# Designing a nanobody against a NUDIX domain-containing protein

The target was a NUDIX domain-containing protein from Bacillota.

Target sequence: MIRKSSALIINNNKMLVVKKKKNPTHYILPGGKIENSETPLDALKRELNEEINLNTVDNDFDFLGIFYTNSQFENSQLETYLFHLNNKKINGEIIIGREIGSYEWISLDDGQRSDLSSGITEFAIKEALKIGNKNDE

Starting nanobody, numbered sequentially along the chain: DVQLVESGGGLVQPGGSLRLSCAASESISDLNVMAWYRQGPGEQRELVAVILPGDEIHYADSVKGRFTISRDNAKNMVYLLMSNLRPEDTAVYYCNRGQRPPWGQGTQVTVSS

In silico complex, binder last:
Amino acid sequence: MIRKSSALIINNNKMLVVKKKKNPTHYILPGGKIENSETPLDALKRELNEEINLNTVDNDFDFLGIFYTNSQFENSQLETYLFHLNNKKINGEIIIGREIGSYEWISLDDGQRSDLSSGITEFAIKEALKIGNKNDE
Amino acid sequence: DVQLVESGGGLVQPGGSLRLSCAASESISDLNVMAWYRQGPGEQRELVAVILPGDEIHYADSVKGRFTISRDNAKNMVYLLMSNLRPEDTAVYYCNRGQRPPWGQGTQVTVSS
């Protein structure tokens, strides 16, 4: 079981996804493995700083839930703690860190793309759509 | 396999309080996640409150400021203290290790005048 924290970052009905240089075939959510002694939010804050140069605090996030997938890259089950970056707007270009090869703002209709990780296709798009529905109410 | 048994539900008037209990068959100090979920009539099960690794605590927006999750490792218990209850809090409440089968029978909470 690999434990990771991931962020839904939504702007104009699009969701931010990244590709790591080590795995250029699939987009994943921003985030990463929780290290020893880190809380899930501590890990997520560290990863967002490293991957996209974003500084955050705990109150920037709402917890969405715990999701389980099989990692095609790690040959293991993933336990993902999913957070919505709710109280911080991202304007302008994303400044990617050393480990990231590229990023994309994907439409929530893009769930059929073969270059999206199982986390994106199995739960992240669904959760992002729920957030959009609440905002319309 | 950790067995989790919910109790403490009941009928309560709006504005009332209840404390739900979750008894574990094994030491809960080794568990990374302890959570309360609820399922109202005709609804899907939703997360209410969770203790994550490092005692990081989160609540659903609908219960923030009214509900408190806690754990007592010495007693192998997880609690949900519910205050200022509303009719929309009516549901079967489940204790779980983070969206992981098997689910228990739950404990019914009914908020009605």

All structures here were computer models, and all effects on binding were predicted from them rather than measured.

## Variant 1: N32D

Asn32, in the nanobody's CDR1, only grazed the target's Arg3. Changing it to aspartate gave a better predicted binder, and N32D was carried forward. Asp32 lay against Arg3 and formed a salt bridge with it, so the gain probably came from adding a complementary charge with little change in shape.

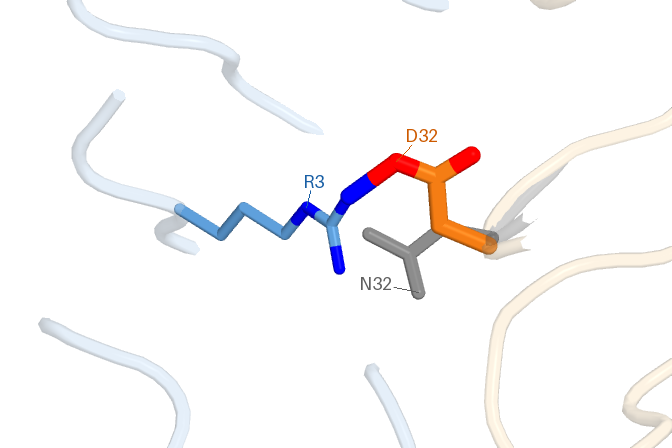
N32D beside the target's Arg3, with the old side chain in gray, the new one in orange and the target in blue. These views use one predicted model apiece and draw its polar contacts as dashes; the text follows the consensus of the predictions, so the two can differ.

## Variant 2: I57L

Ile57 in CDR2 had no stable contact with the target. The leucine variant was a poorer predicted binder and was dropped. Leu57 made no lasting contact either, so the interface contacts did not explain the result.

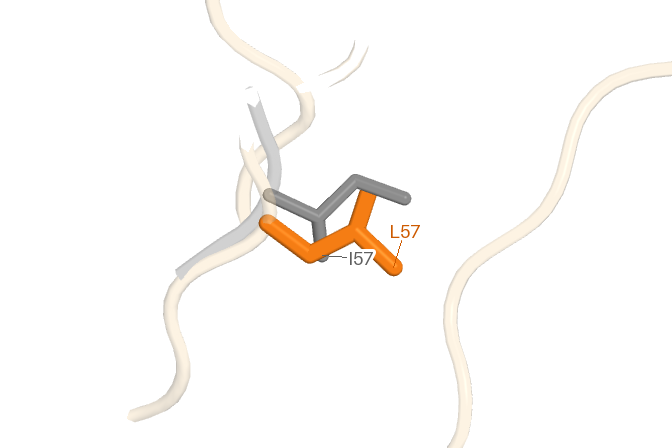
I57L, with no target residue near enough to draw.

## Variant 3: L52E

Leu52 in CDR2 nestled among the target's Pro40, Phe63, Ile66 and Tyr81. Glutamate here made a far poorer predicted binder, and leucine stayed. The complex could no longer be modelled with confidence. Burying a charge among these greasy side chains would likely cost it its surrounding water and offer little in return.

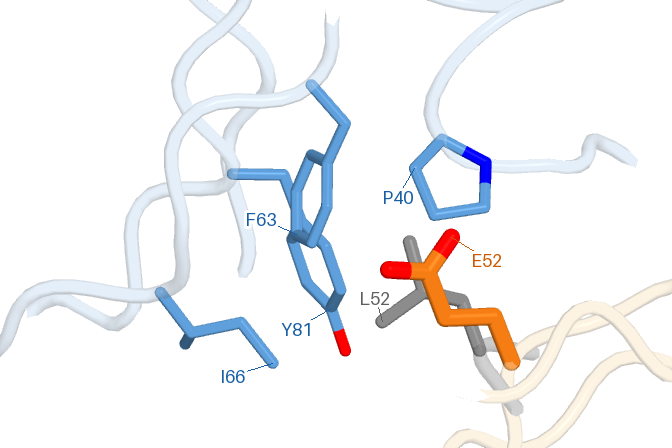
L52E with the target's Pro40, Phe63, Ile66 and Tyr81.

## Variant 4: L31D+G54L

Leu31 in CDR1 had no consistent partner, while Gly54 in CDR2 just brushed the target's Thr39. Mutating both produced a better predicted binder, which became the best design so far.

Asp31 made a backbone hydrogen bond with the target's Arg3, and Leu54 rested on the target's loop residues Ser37 and Glu38. The new contacts may have outweighed the loss of Asp32's salt bridge, but neither mutation could be credited alone.

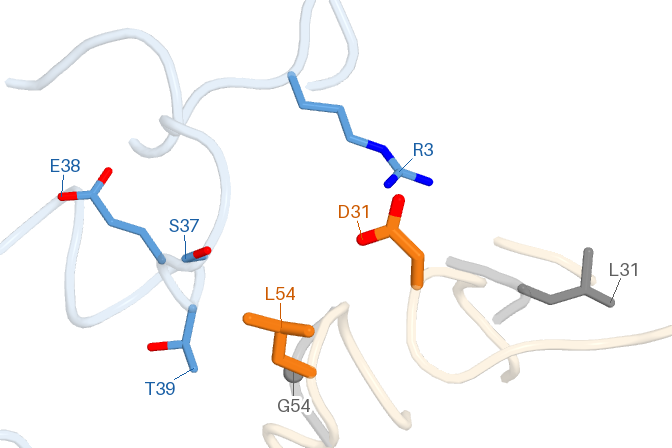
L31D+G54L with the target's Arg3, Ser37, Glu38 and Thr39.

## Variant 5: D31E+G98F

Asp31 in CDR1 and Gly98 in CDR3 made backbone hydrogen bonds with the target's Arg3 and Tyr68, respectively. With both replaced, the nanobody was a poorer predicted binder, so neither mutation was kept.

Glu31 formed a salt bridge with Arg3, Phe98 lay on the target's Phe63, Gly65 and Ile66, and the nanobody's Val33 reached Ile66. However, both backbone bonds disappeared, as did the nanobody's contacts from Leu52 to Ile66 and from Arg100 to Tyr68. The bulky ring may have displaced its neighbors, though the two mutations' effects could not be separated.

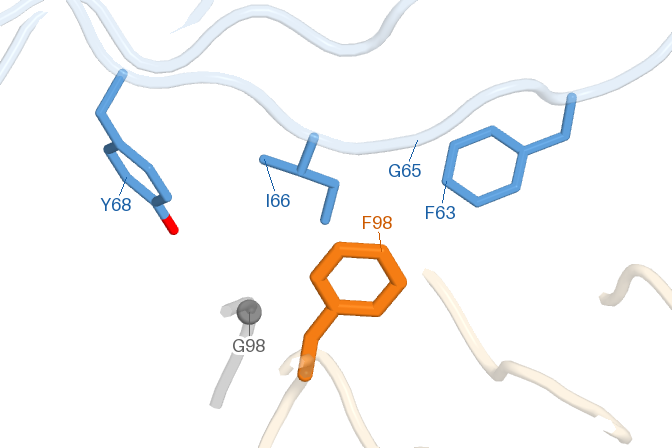
G98F with the target's Phe63, Gly65, Ile66 and Tyr68.

## Variant 6: V50L

Val50 in CDR2 sat against the target's Phe63. Leucine yielded a much poorer predicted binder and was rejected. No reliable binding arrangement emerged. Since both residues are hydrophobic, the likely problem was fitting a longer, differently branched side chain into a snug space.

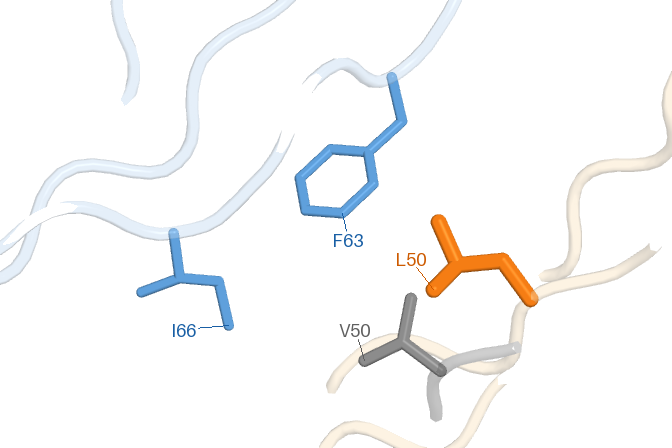
V50L with the target's Phe63 and Ile66.

## Variant 7: L54H

Leu54 in CDR2 leaned on the target's Ser37 and Glu38. Histidine left predicted binding about the same, and leucine was retained. His54 touched the same residues, suggesting that this polar loop did not specifically need a hydrophobic partner.

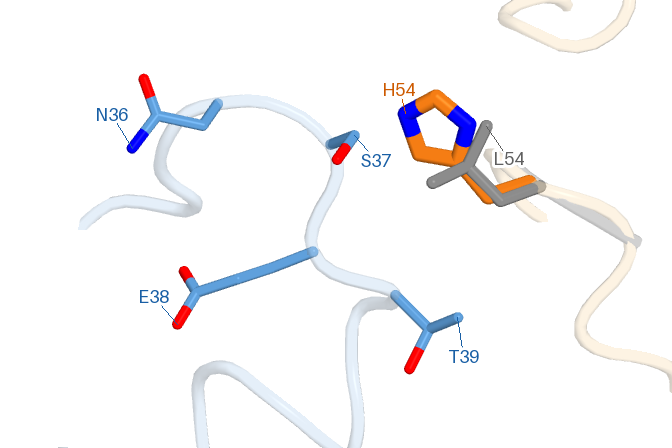
L54H beside the target's Asn36, Ser37, Glu38 and Thr39.

## Variant 8: H58Y

His58 in CDR2 lay against the target's aromatic Phe63 and Phe83. A poorer predicted binder resulted from the change to tyrosine, which was discarded. Tyr58 kept both partners, so the contacts gave no clear cause, although its larger ring may have fitted less well.

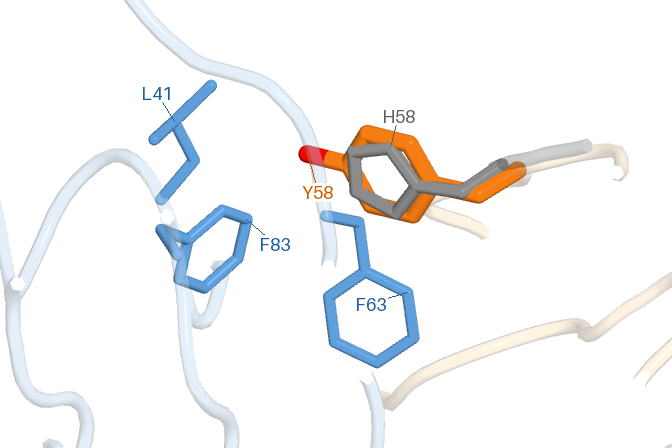
H58Y with the target's Leu41, Phe63 and Phe83.

## Variant 9: H58V

This mutation put valine in place of the same histidine beside the target's Phe63 and Phe83. It was a far poorer predicted binder, and His58 remained. The model could not settle on a trustworthy complex. Together with the tyrosine result, this suggested that the site suited a flat ring of about histidine's size.

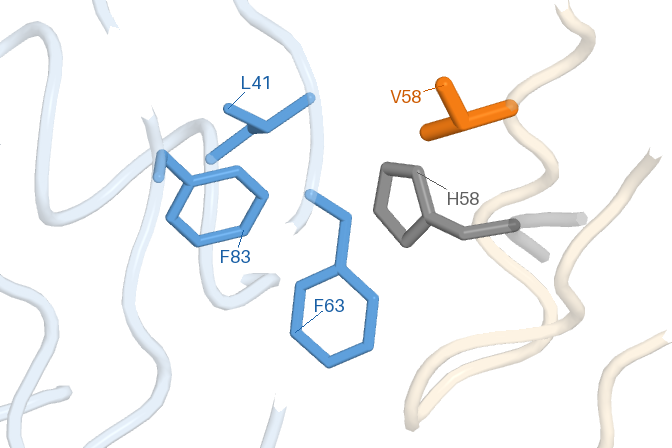
H58V with the target's Leu41, Phe63 and Phe83.

## Variant 10: Q99N

Gln99 in CDR3 made only glancing contact with the target's Ile66 and Tyr68. Shortening it to asparagine made the nanobody a better predicted binder, and Q99N joined the best design so far. Asn99 hydrogen-bonded to the backbone of Ile66. The shorter side chain probably placed its amide well against this strand, with less flexibility to lose on binding.

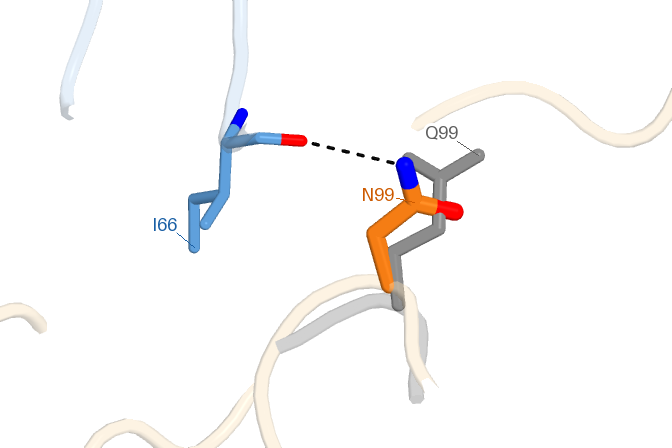
Q99N beside the target's Ile66.

## Variant 11: E56L

Glu56 in CDR2 hydrogen-bonded to the target's Thr39 and the backbone of Leu41, while lying against Thr39, Pro40 and Leu41. The leucine version was a much poorer predicted binder and was set aside.

Leu56 still touched Thr39 and Leu41, but the hydrogen bonds and the Pro40 contact were gone. The target's Ile66 also traded the nanobody's Leu52 for Val33. Backbone NH groups at the start of a helix often welcome a carboxylate, and leucine presumably could not fill that role here.

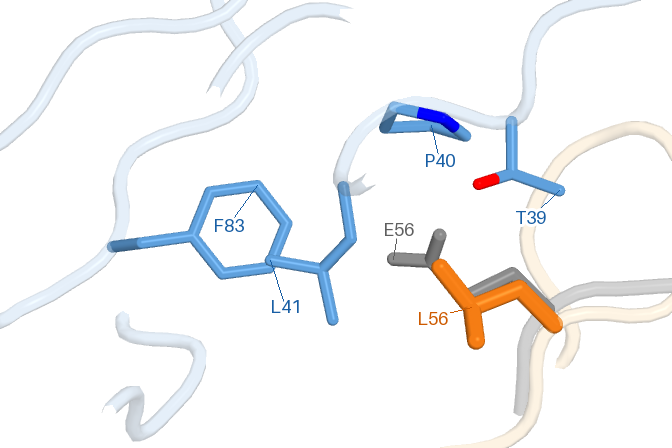
E56L with the target's Thr39, Pro40, Leu41 and Phe83.

## Variant 12: P53V

Pro53 in CDR2 contacted the target's Pro40 and Tyr81. Substituting valine gave a poorer predicted binder, so proline stayed. Val53 kept only Pro40, and the nanobody's Leu52 lost Ile66. Its framework Asp61 also came near the target's Asp62, bringing like charges together. Proline's rigid ring may have helped hold the loop in position.

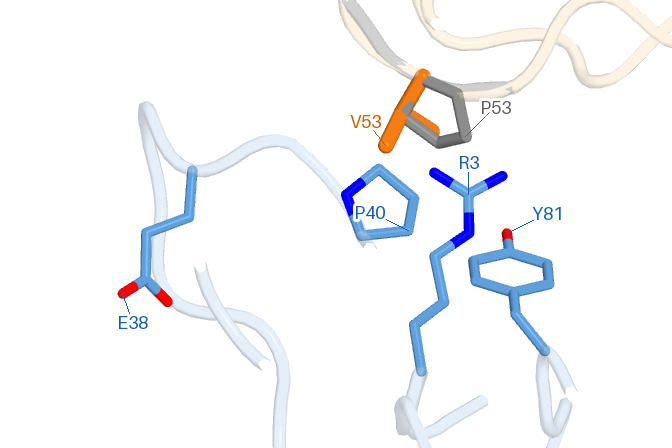
P53V with the target's Arg3, Glu38, Pro40 and Tyr81.

## Variant 13: V33I+R100E

Val33 in CDR1 touched the target's Tyr81, and Arg100 in CDR3 lay along its Tyr68. The double mutant was a far poorer predicted binder and was not kept.

Ile33 added contact with the target's Ile66, and Glu100 still met Tyr68. Elsewhere, the nanobody's Pro53 left Pro40, and Asn99 lost its hydrogen bond to Ile66. Extra bulk at 33, reversed charge at 100, or both could have unsettled the fit.

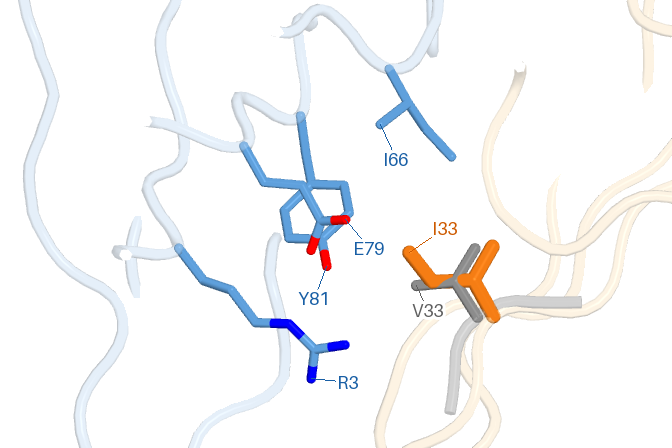
V33I with the target's Arg3, Ile66, Glu79 and Tyr81.

## Variant 14: V50L

Val50, still against the target's Phe63, was changed to leucine again, now with Asn99 present. As before, the result was a much poorer predicted binder, and valine was retained. Its placement on the target was again uncertain, supporting the idea of a tight shape requirement.

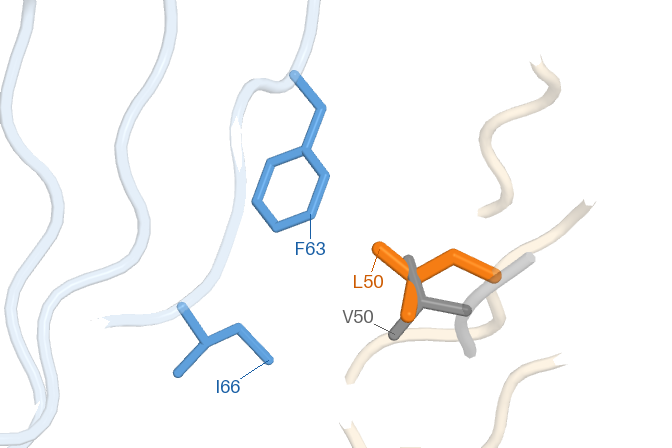
V50L next to the target's Phe63 and Ile66.

## Variant 15: G98A

Gly98 in CDR3 bonded through its backbone to the target's Tyr68. Adding a methyl group made a far poorer predicted binder, so glycine stayed. Ala98 preserved the hydrogen bond, but the nanobody's Leu52 lost the target's Ile66. That hardly explained so large a drop. Glycine's small size or backbone freedom may have mattered, which would also fit the variant containing G98F.

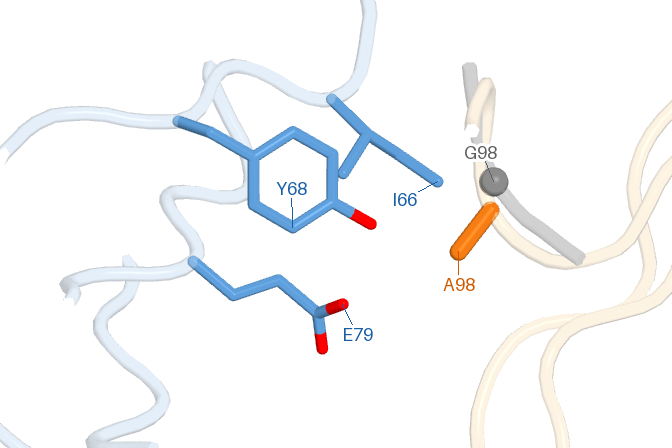
G98A with the target's Ile66, Tyr68 and Glu79.

## Variant 16: L54I

Leu54, beside the target's Ser37 and Glu38, was swapped for its isomer. The variant was neither a better nor a poorer predicted binder to any clear degree, and leucine remained. Ile54 touched the target's Thr39 instead. As with histidine, this loop appeared to tolerate different shapes.

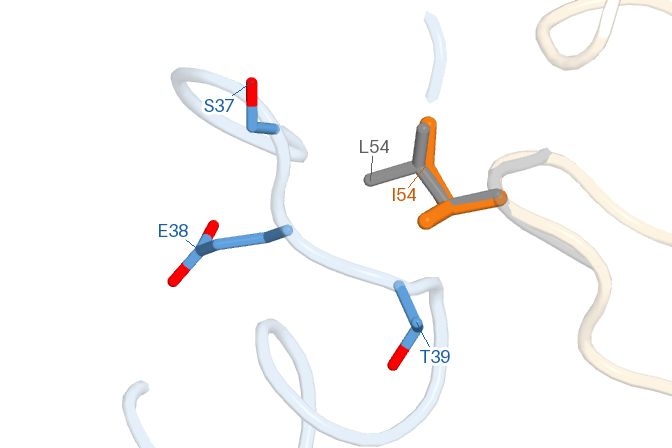
L54I with the target's Ser37, Glu38 and Thr39.

## Variant 17: N99W

Asn99 in CDR3 hydrogen-bonded to the backbone of the target's Ile66. Tryptophan produced a much poorer predicted binder and was rejected. Trp99 also made that bond and spread over the target's Phe63, Gly65 and Ile66, but the nanobody's Leu52 lost contact with Ile66. The large ring probably intruded on existing packing, whereas compact asparagine fitted alongside it.

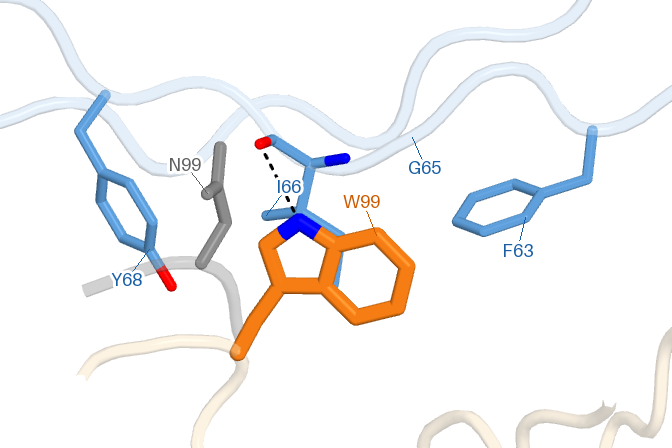
N99W with the target's Phe63, Gly65, Ile66 and Tyr68.

## The final design

The best design overall carried L31D+N32D+G54L+Q99N. It was a far better predicted binder than the starting nanobody, with a confidently modelled interface.

Final sequence: DVQLVESGGGLVQPGGSLRLSCAASESISDDDVMAWYRQGPGEQRELVAVILPLDEIHYADSVKGRFTISRDNAKNMVYLLMSNLRPEDTAVYYCNRGNRPPWGQGTQVTVSS

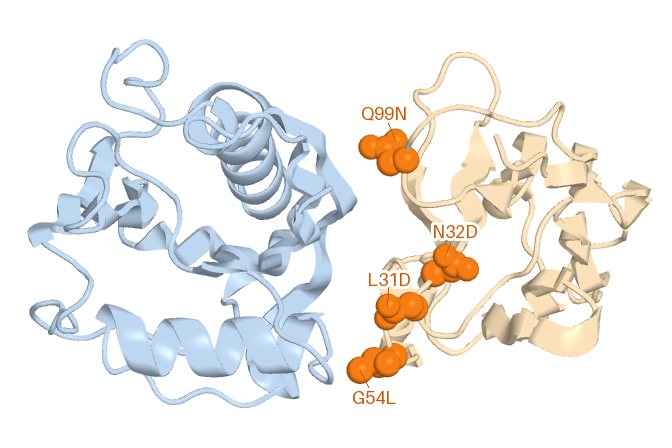
The final complex, with the target in pale blue, the nanobody in pale orange and the mutated side chains as orange spheres.

## What this target wants from a binder

The predictions favored a close fit to the target's hydrophobic patch of Pro40, Phe63, Ile66, Tyr81 and Phe83. CDR2 supplied most of it through compact Val50, nonpolar Leu52, rigid Pro53 and the small ring of His58. The nanobody's Val33 and framework Leu47 also touched this patch, but neither was tested alone.

Around the patch, the models favored well-placed polar groups: Glu56 at the target's Thr39 and Leu41, and Asn99 at the backbone of its Ile66. Gly98 was preferred beside the target's Tyr68, which Arg100 also contacted. Aspartate in CDR1 suited the target's Arg3, although the final contact was Asp31's backbone bond rather than a salt bridge. Position 54 accepted leucine, histidine or isoleucine about equally.

The predictions argued against charge at nanobody position 52, loss of hydrogen bonding at 56, replacement of Pro53 or His58, and added bulk at 50, 98 or 99. They favored preserving the existing fit over simply covering more of the target.